Student: The target is an AAA family ATPase from Actinomycetes, possibly just one domain: MARCVLMCGLAGAGKSTVARALEADGWLRLSIDVDAWEQGYRQHPLPGDVRDRVVDAHRDRLVVALSREADAVVDYSFWSRAMRDEFRRLAASAGARVTVAFLDVPLATLRDRLDVRATGAPAPDAIDVPAALLDTYAAGFERPASDETDVITAPDAGDMLAALRR

The starting design is a 69-residue minibinder: MSRNRELRRRMDEEARKNGYKDLHDFMTDYIARLERGESGPSEEDRRADRLFELLASRYKDYFFELLFF

This is the structural model for those sequences.
């Protein structure tokens, strides 16, 4: 049975650190930034039709990979319950076991990380939320609910990787 | 994704009503304005804030997916 990990957490939580480590373990990593870069888009925000085309292609690649017993990580924020449920249904249709990997980092820590990033040069493969939007994003973030029984919660990428690699 | 295309069309219309070329133009301008961190709002800044609030409240899940991945 293939494994499907949905990353979950706010900007700065360490989602891509976990996803890159799983990719190094041989997992398919699905990342909007990586695929947009490969298509010549270098700047955030992406045009909405471009972003949706990338995500549609990711849905197809996910189903193919999981149906072939390849493990996959979807390196999105998955901040909404609706999007977690959509990808749960998609992965289950391909016969995969789904885990939501929730990086639960205190908001103050995330703000400090984003403030430090704001003083440095932008990274070409990272899209950072301006610190001014973090409160709005956090207020809208739909934390995994108690009835989401496929959730692993960890405070950082190291603890998350230890849990996922058991 | 015919639902997402319809949502984008509606958001493009809201952006155009507020003097932007389309939603992407608005999002680009709004993020750049926030990254500058300037205060002392003009009418254009207040209009941009009202548009952001409308999009965030009406299209919440999808609008934030376009902003934040």
């Amino acid at each position: 049975m293939a494994r499907c990990v949905l990353m979950c957490g706010l900007a700065g939580a360490g989602k891509s650190t976990v996803a890159r480590a799983l990719e190094a373990d041989g997992w398919l990593r699905l990342s909007i930034d990586v695929d947009a870069w490969e298509q010549g888009y270098r700047q955030h925000p992406l045009p909405g039709d471009v972003r949706d085309r990338v995500v549609d292609a990711h849905r197809d690649r996910l189903v193919v990979a999981l149906s072939r017993e390849a493990d996959a990580v979807v390196d999105y924020s998955f901040w909404s319950r609706a999007m977690r449920d959509e990808f749960r249904r998609l992965a289950a249709s391909a016969g995969a076991r789904v885990t939501v990997a929730f990086l639960d980092v205190p908001l103050a820590t995330l703000r400090d990380r984003l403030d430090v990033r704001a003083t440095g040069a932008p990274a070409p493969d990272a899209i950072d939320v301006p610190a001014a939007l973090l409160d709005t994003y956090a207020a809208g973030f739909e934390r995994p609910a108690s009835d989401e029984t496929d959730v692993i919660t960890a405070p950082d990428a190291g603890d998350m990787l230890a849990a996922l690699r058991r | 994704m015919s639902r997402n295309r319809e949502l984008r069309r509606r958001m493009d219309e809201e952006a155009r009503k507020n003097g932007y070329k389309d939603l992407h133009d608005f999002m680009t301008d709004y993020i750049a304005r926030l990254e500058r961190g300037e205060s002392g709002p003009s009418e254009e800044d207040r209009r941009a804030d009202r548009l952001f609030e409308l999009l965030a409240s009406r299209y919440k899940d999808y609008f934030f997916e376009l902003l934040f991945f």

How does it sit?

Tutor: The binder's first helix places R8 against target D52, while its second lies across target P45, P130 and L133. The third meets target R51, D52 and W79, and the tail, L67 to F69, makes backbone hydrogen bonds to target H44 and S77. All structures and effects on binding here are computed, not measured.

Student: What does R8N+L66N do? Binder R8 forms a salt bridge with target D52 and rests against G48 and D49, while L66 only grazes the target.

Tutor: Predicted affinity decreases sharply. N8 still hydrogen bonds to D52, but the charge pairing is gone, and binder Y62 stops leaning on D52. That acidic patch probably favors a long, positive side chain, though L66N may contribute.

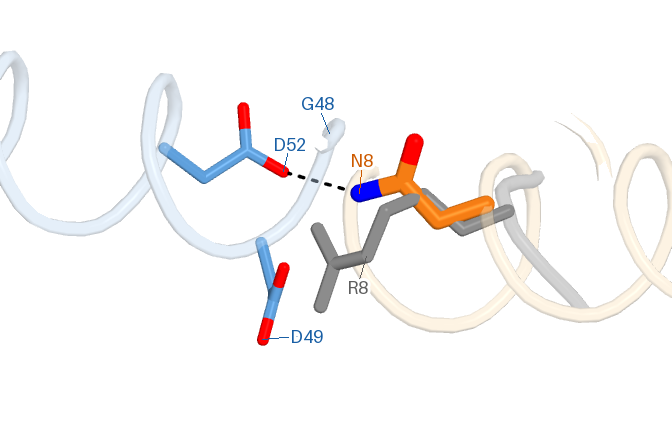
R8N beside target G48, D49 and D52, with the old side chain gray, the new one orange and target residues blue. In every panel, a dashed line is a polar contact in that particular model; the text follows the consensus of the predictions, so the two can differ.

Student: And D61F+L66Q? Binder D61 sits near a like charge, target E142, and L66 brushes target G48 and R51.

Tutor: This is a much poorer predicted binder. F61 reaches target W79, G140 and E142, but binder Y62 loses its hold on target D52. That loss may outweigh any relief from charge repulsion.

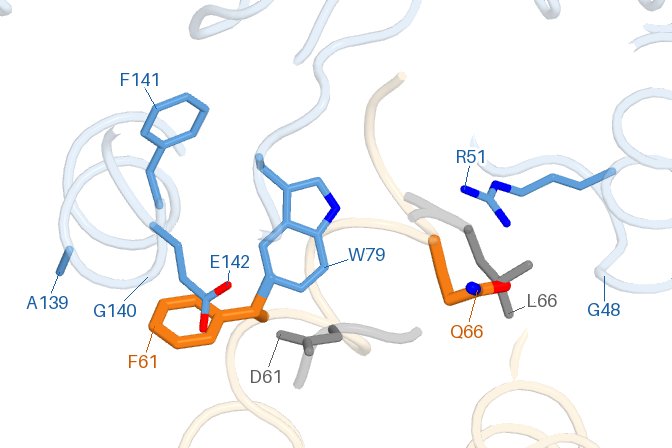
D61F+L66Q with target G48, R51, W79 and E142.

Student: D61Y+E65Y replaces the same aspartate, along with binder E65, which pairs with target R51 and touches M83.

Tutor: Predicted affinity decreases steeply. Both tyrosines contact target W79, but the R51 salt bridge disappears, as does the backbone bond from binder F69 to target S77. Aromatic contact seems a poor trade for these polar links.

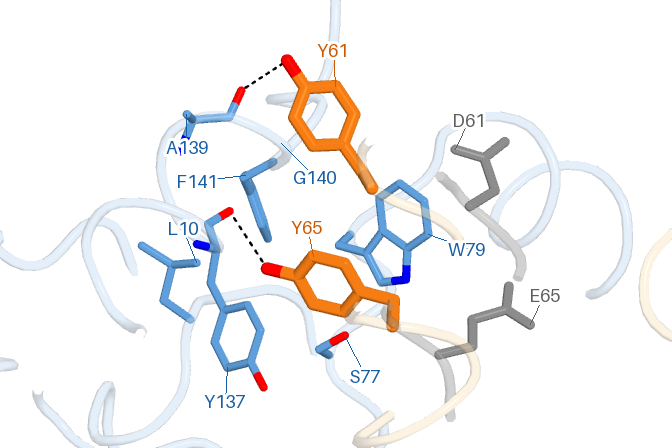
D61Y+E65Y near target S77, W79 and G140.

Student: What about E35Y+F52I? Binder E35 lies against target P130, and F52 against target T136.

Tutor: The variant is a poorer predicted binder. Y35 still meets P130, but I52 makes no lasting contact. The shorter side chain probably cannot span the gap, although either mutation could be responsible.

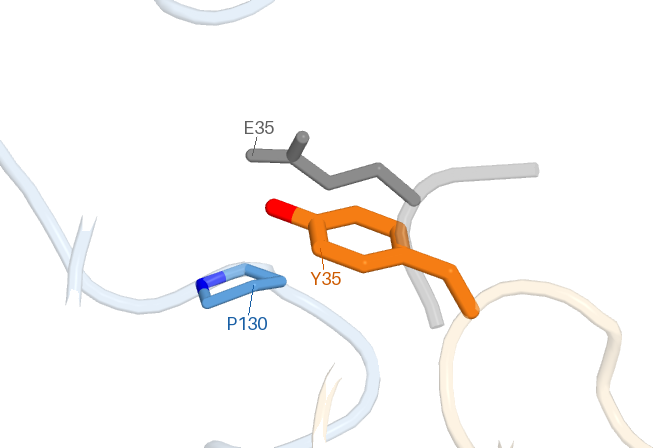
E35Y beside target P130.

Student: In Y62K+F64P, binder Y62 starts out hydrogen bonded to target D52, and F64 touches target W79 and T136.

Tutor: Predicted affinity decreases greatly, and the binder has no reliable placement, so new contacts cannot be read. Two aromatic contacts go at once, and proline may also distort the third helix.

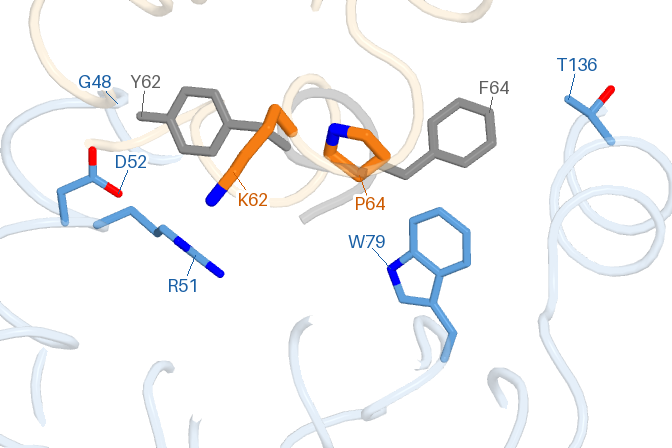
Y62K+F64P laid onto the earlier design's pose, with target D52, W79 and T136.

Student: How does M1N+K60H fare? Binder M1 skims target D56, and K60 lies against target W79.

Tutor: Predicted affinity is essentially unchanged, so the parent stays. N1 remains peripheral, and H60 keeps the W79 contact, which suggests lysine is not essential there.

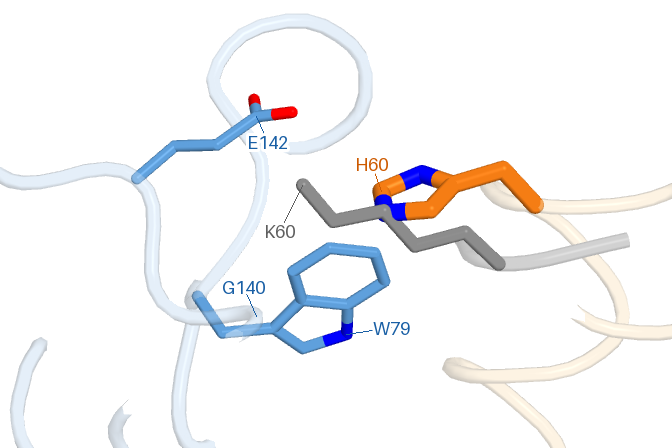
K60H with target W79, G140 and E142.

Student: Next is L34K+L55F. Binder L34 contacts target A132 and L133, while L55 has no regular partner on the target.

Tutor: Predicted affinity increases, and this becomes the parent. K34 only brushes those residues, and F55 makes no persistent target contact. However, binder Y30 now meets target L133, and binder N4 hydrogen bonds to target D52. The benefit may come from how the helices settle, but it cannot be assigned to either mutation.

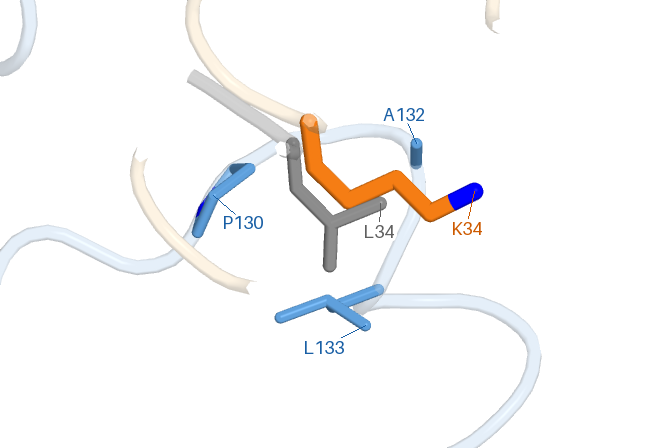
L34K beside target P130, A132 and L133.

Student: What of K60R+L66M? In this parent, binder K60 touches target W79, bonds to the G140 backbone and pairs with E142. Binder L66 rests on target R51.

Tutor: Predicted affinity holds steady, and the parent is kept. R60 preserves all three interactions, while M66 touches target R51 and G48. Both substitutions conserve the original chemistry, which probably explains the tolerance.

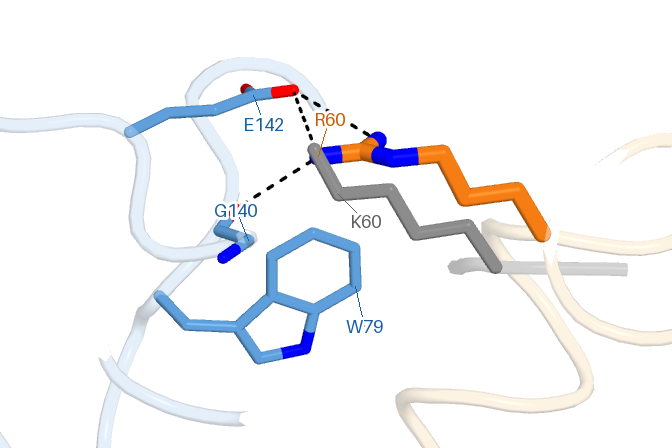
K60R with target W79, G140 and E142.

Student: F52M+K60I changes that lysine too, plus the binder phenylalanine against target T136.

Tutor: It is a far poorer predicted binder, with no dependable pose. Isoleucine offers neither the charge nor the side-chain hydrogen bonding of lysine, and position 52 again loses its ring. Either could matter.

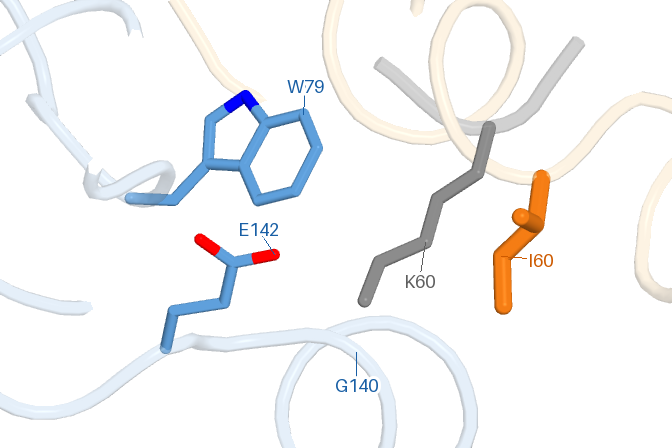
K60I near target W79, G140 and E142.

Student: And D61E+E65D? Binder D61 is near target E142, while E65 forms the salt bridge with target R51 and touches M83.

Tutor: This is a better predicted binder, and both mutations carry forward. E61 reaches target W79, though it remains near E142. D65 keeps the R51 salt bridge and adds a hydrogen bond to W79. With the charges unchanged, side-chain length probably improves the fit.

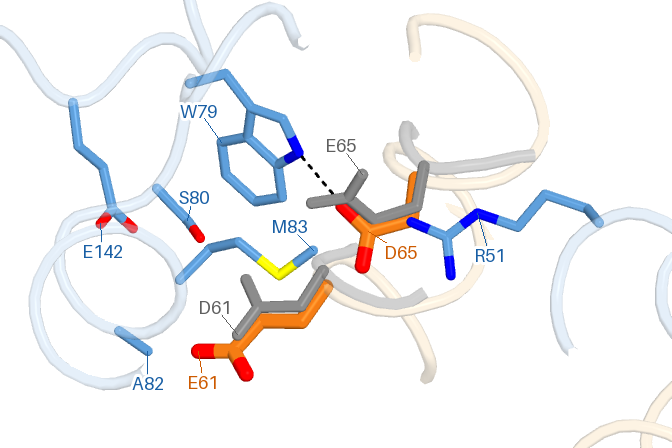
D61E+E65D with target R51, W79, M83 and E142.

Student: Now E61S+F68L. Binder E61 touches target W79, and F68 contacts target V129, L133 and Y137.

Tutor: Predicted affinity decreases substantially. L68 retains only Y137, and S61 meets target S80 and E142 instead of W79. Binder K60 loses W79 too. Smaller side chains probably leave both hydrophobic surfaces less well covered.

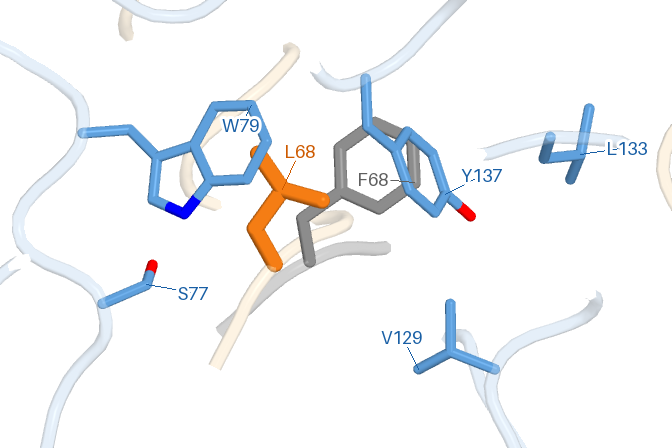
F68L among target V129, L133 and Y137.

Student: What happens with K34D+E61L? Binder K34 grazes target A132 and L133, and E61 lies against target W79, close to E142.

Tutor: Predicted affinity decreases. D34 touches A132 and L61 keeps W79, but binder K60 loses its salt bridge to E142. Perhaps E61 helps position that lysine, though the charge reversal at 34 is another candidate.

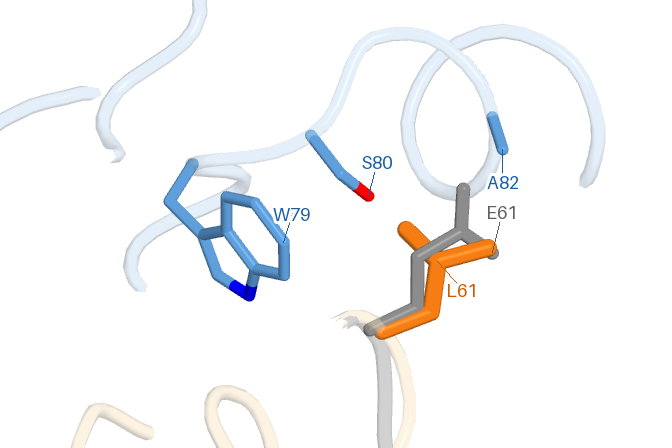
E61L beside target W79, S80 and A82.

Student: E61W+Y62N alters the same glutamate and its neighbor, the binder tyrosine bonded to target D52.

Tutor: The result is a much poorer predicted binder. W61 contacts target W79 and G140 and hydrogen bonds to E142. But N62 has no stable contact, and binder N4 also lets go of D52. As with D61F+L66Q, gains around W79 apparently cannot offset losses around D52.

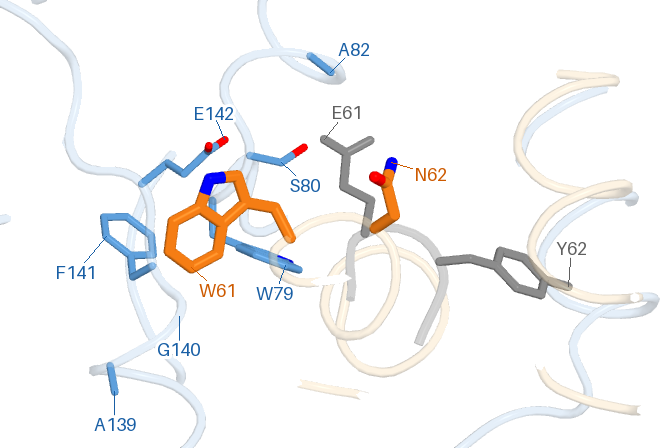
E61W+Y62N with target W79, G140 and E142.

Student: How about H24L+L66S? Binder H24 bonds to the backbone of target P45 and touches P45 and P47. Binder L66 leans on target R51.

Tutor: Predicted affinity decreases heavily, and the binder's placement becomes uncertain. Leucine cannot supply the histidine's hydrogen bond. This is also another polar replacement at 66, so either change may be costly.

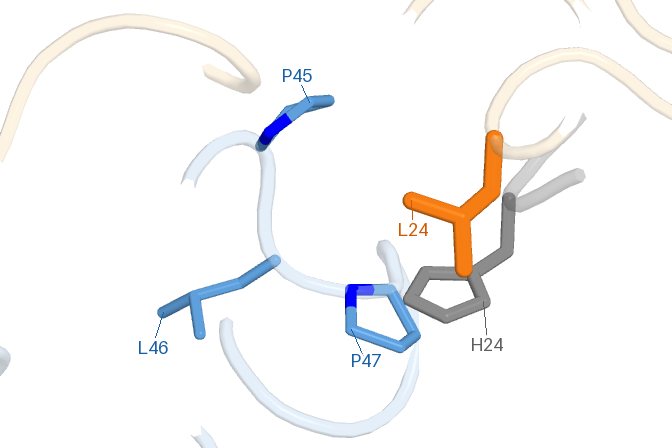
H24L beside target P45, L46 and P47.

Student: Then E35A+F69P. Binder E35 touches target P130. Binder F69 contacts target I32, D33, H44 and L46, and its backbone bonds to S77.

Tutor: Predicted affinity increases, making this the parent. A35 keeps P130, and binder K34 now meets target P130 and L133. P69 touches target H44 and I127 and retains the S77 backbone bond. Proline may steady the tail, or alanine may let the second helix settle closer. The contacts alone do not explain the gain, since several are lost, including binder F68 against L133.

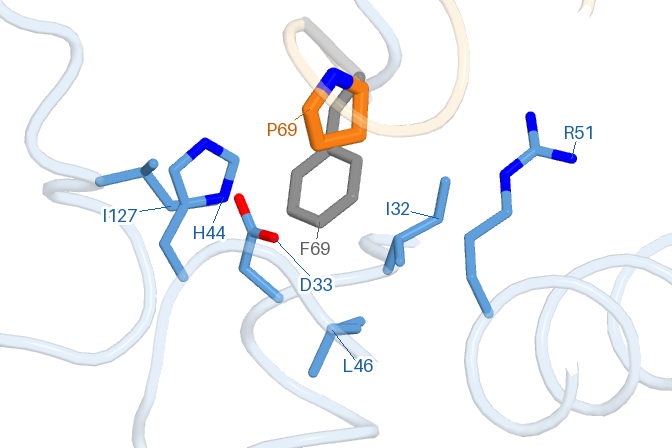
F69P with target I32, D33, H44, L46 and I127.

Student: What does T28V+I31V do? Binder T28 skims target P45, and I31 contacts target P45 and P130.

Tutor: Predicted affinity barely moves, and the parent stands. V28 meets target Q43, and V31 retains both prolines, so a slightly smaller hydrophobic side chain seems sufficient at 31.

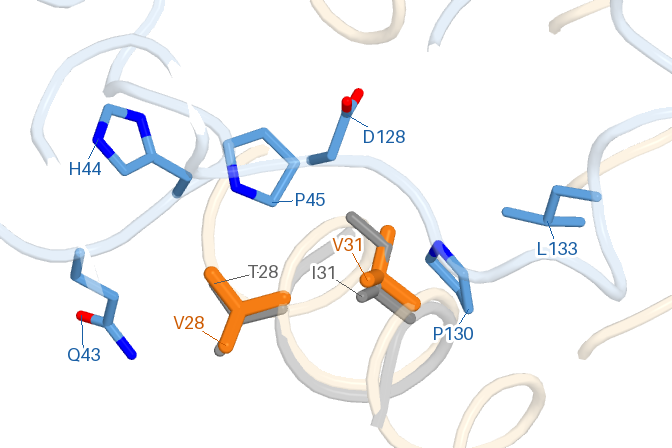
T28V+I31V with target Q43, P45 and P130.

Student: And T28V+D49K? Binder T28 is at the edge of target P45, while the binder's own D49 has no consistent target contact.

Tutor: It is a comparable predicted binder and is not kept. V28 rests on P45, and K49 finds no steady partner, which probably explains why reversing its charge matters little.

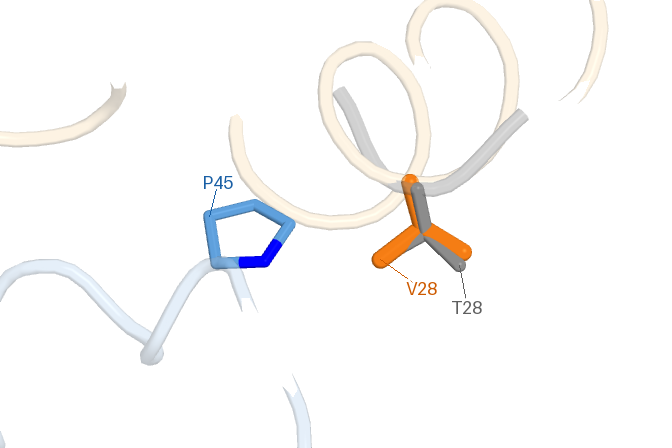
T28V beside target P45.

Student: R8D+I31R changes the binder arginine paired with target D52 and the isoleucine against target P45 and P130.

Tutor: Predicted affinity decreases by a wide margin. D8 puts a negative charge beside D52, while R31 bonds to the backbone of target H44 but leaves P45. Charge repulsion and lost hydrophobic contact probably both contribute.

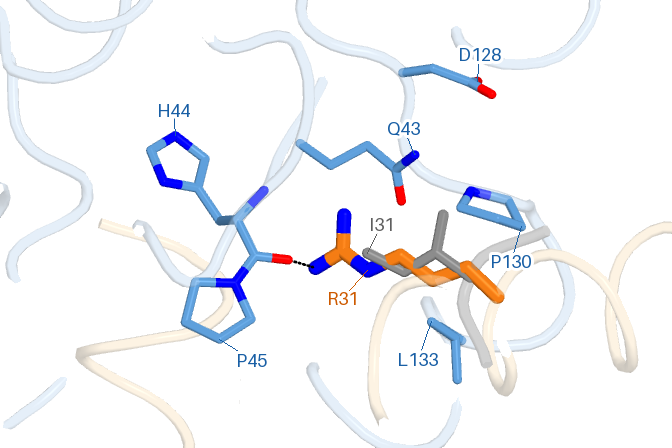
I31R with target H44, P45 and P130.

Student: What about T28V+D45Q? Binder T28 brushes target P45, and binder D45 makes no sustained target contact.

Tutor: Predicted affinity stays about level, so the parent remains. V28 only grazes P45, and Q45 engages nothing consistently. Both positions appear peripheral.

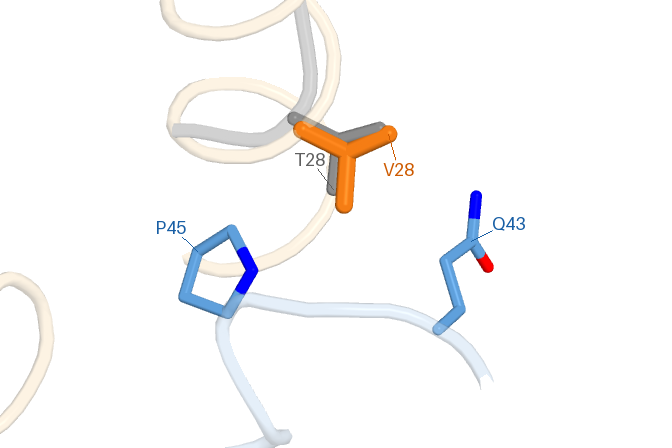
T28V near target Q43 and P45.

Student: Which design comes out best overall?

Tutor: The one carrying L34K+L55F, D61E+E65D and E35A+F69P. It is a far better predicted binder than the start, with a confidently modelled interface.

Its sequence is: MSRNRELRRRMDEEARKNGYKDLHDFMTDYIARKARGESGPSEEDRRADRLFELFASRYKEYFFDLLFP

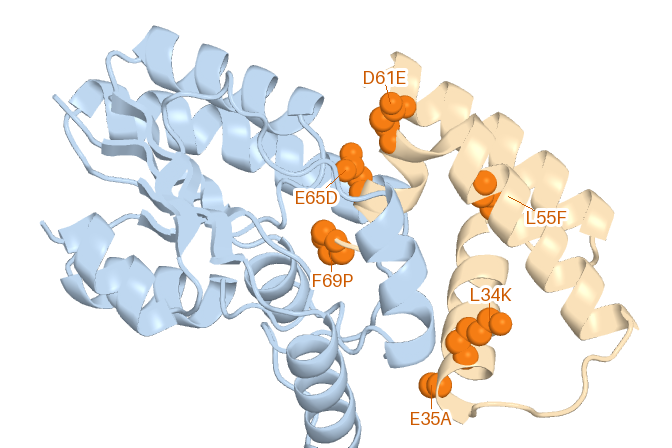
The final complex, with the target pale blue, the binder pale orange and side chains that differ from the start as orange spheres.

Student: So what does this target want from a binder?

Tutor: Mutations come in pairs here, so single-position preferences are inferences. Around target D52, the predictions favor a positive binder R8 and hydrogen bonding from Y62 and N4. Around target R51 and W79, they favor acidic binder residues, best as E61 and D65, with aromatic F64 and leucine or methionine at 66. Binder position 60 suits lysine or arginine, which reach target E142, and histidine is tolerated in the starting design.

Against target P45 and P130, the predictions favor binder H24, isoleucine or valine at 31, and the K34 and A35 found in the best design. Binder F52 and F68 cover the target's L133 to Y137 stretch, and the tail keeps backbone bonds to target H44 and S77, with proline accepted at 69. Binder positions 28, 45 and 49 look tolerant.

The predictions argue against removing the charge at binder position 8, losing the rings at 52, 62, 64 or 68, or making 66 polar. They also disfavor large aromatics at 61: each makes new contacts, yet every variant carrying one is a much poorer predicted binder.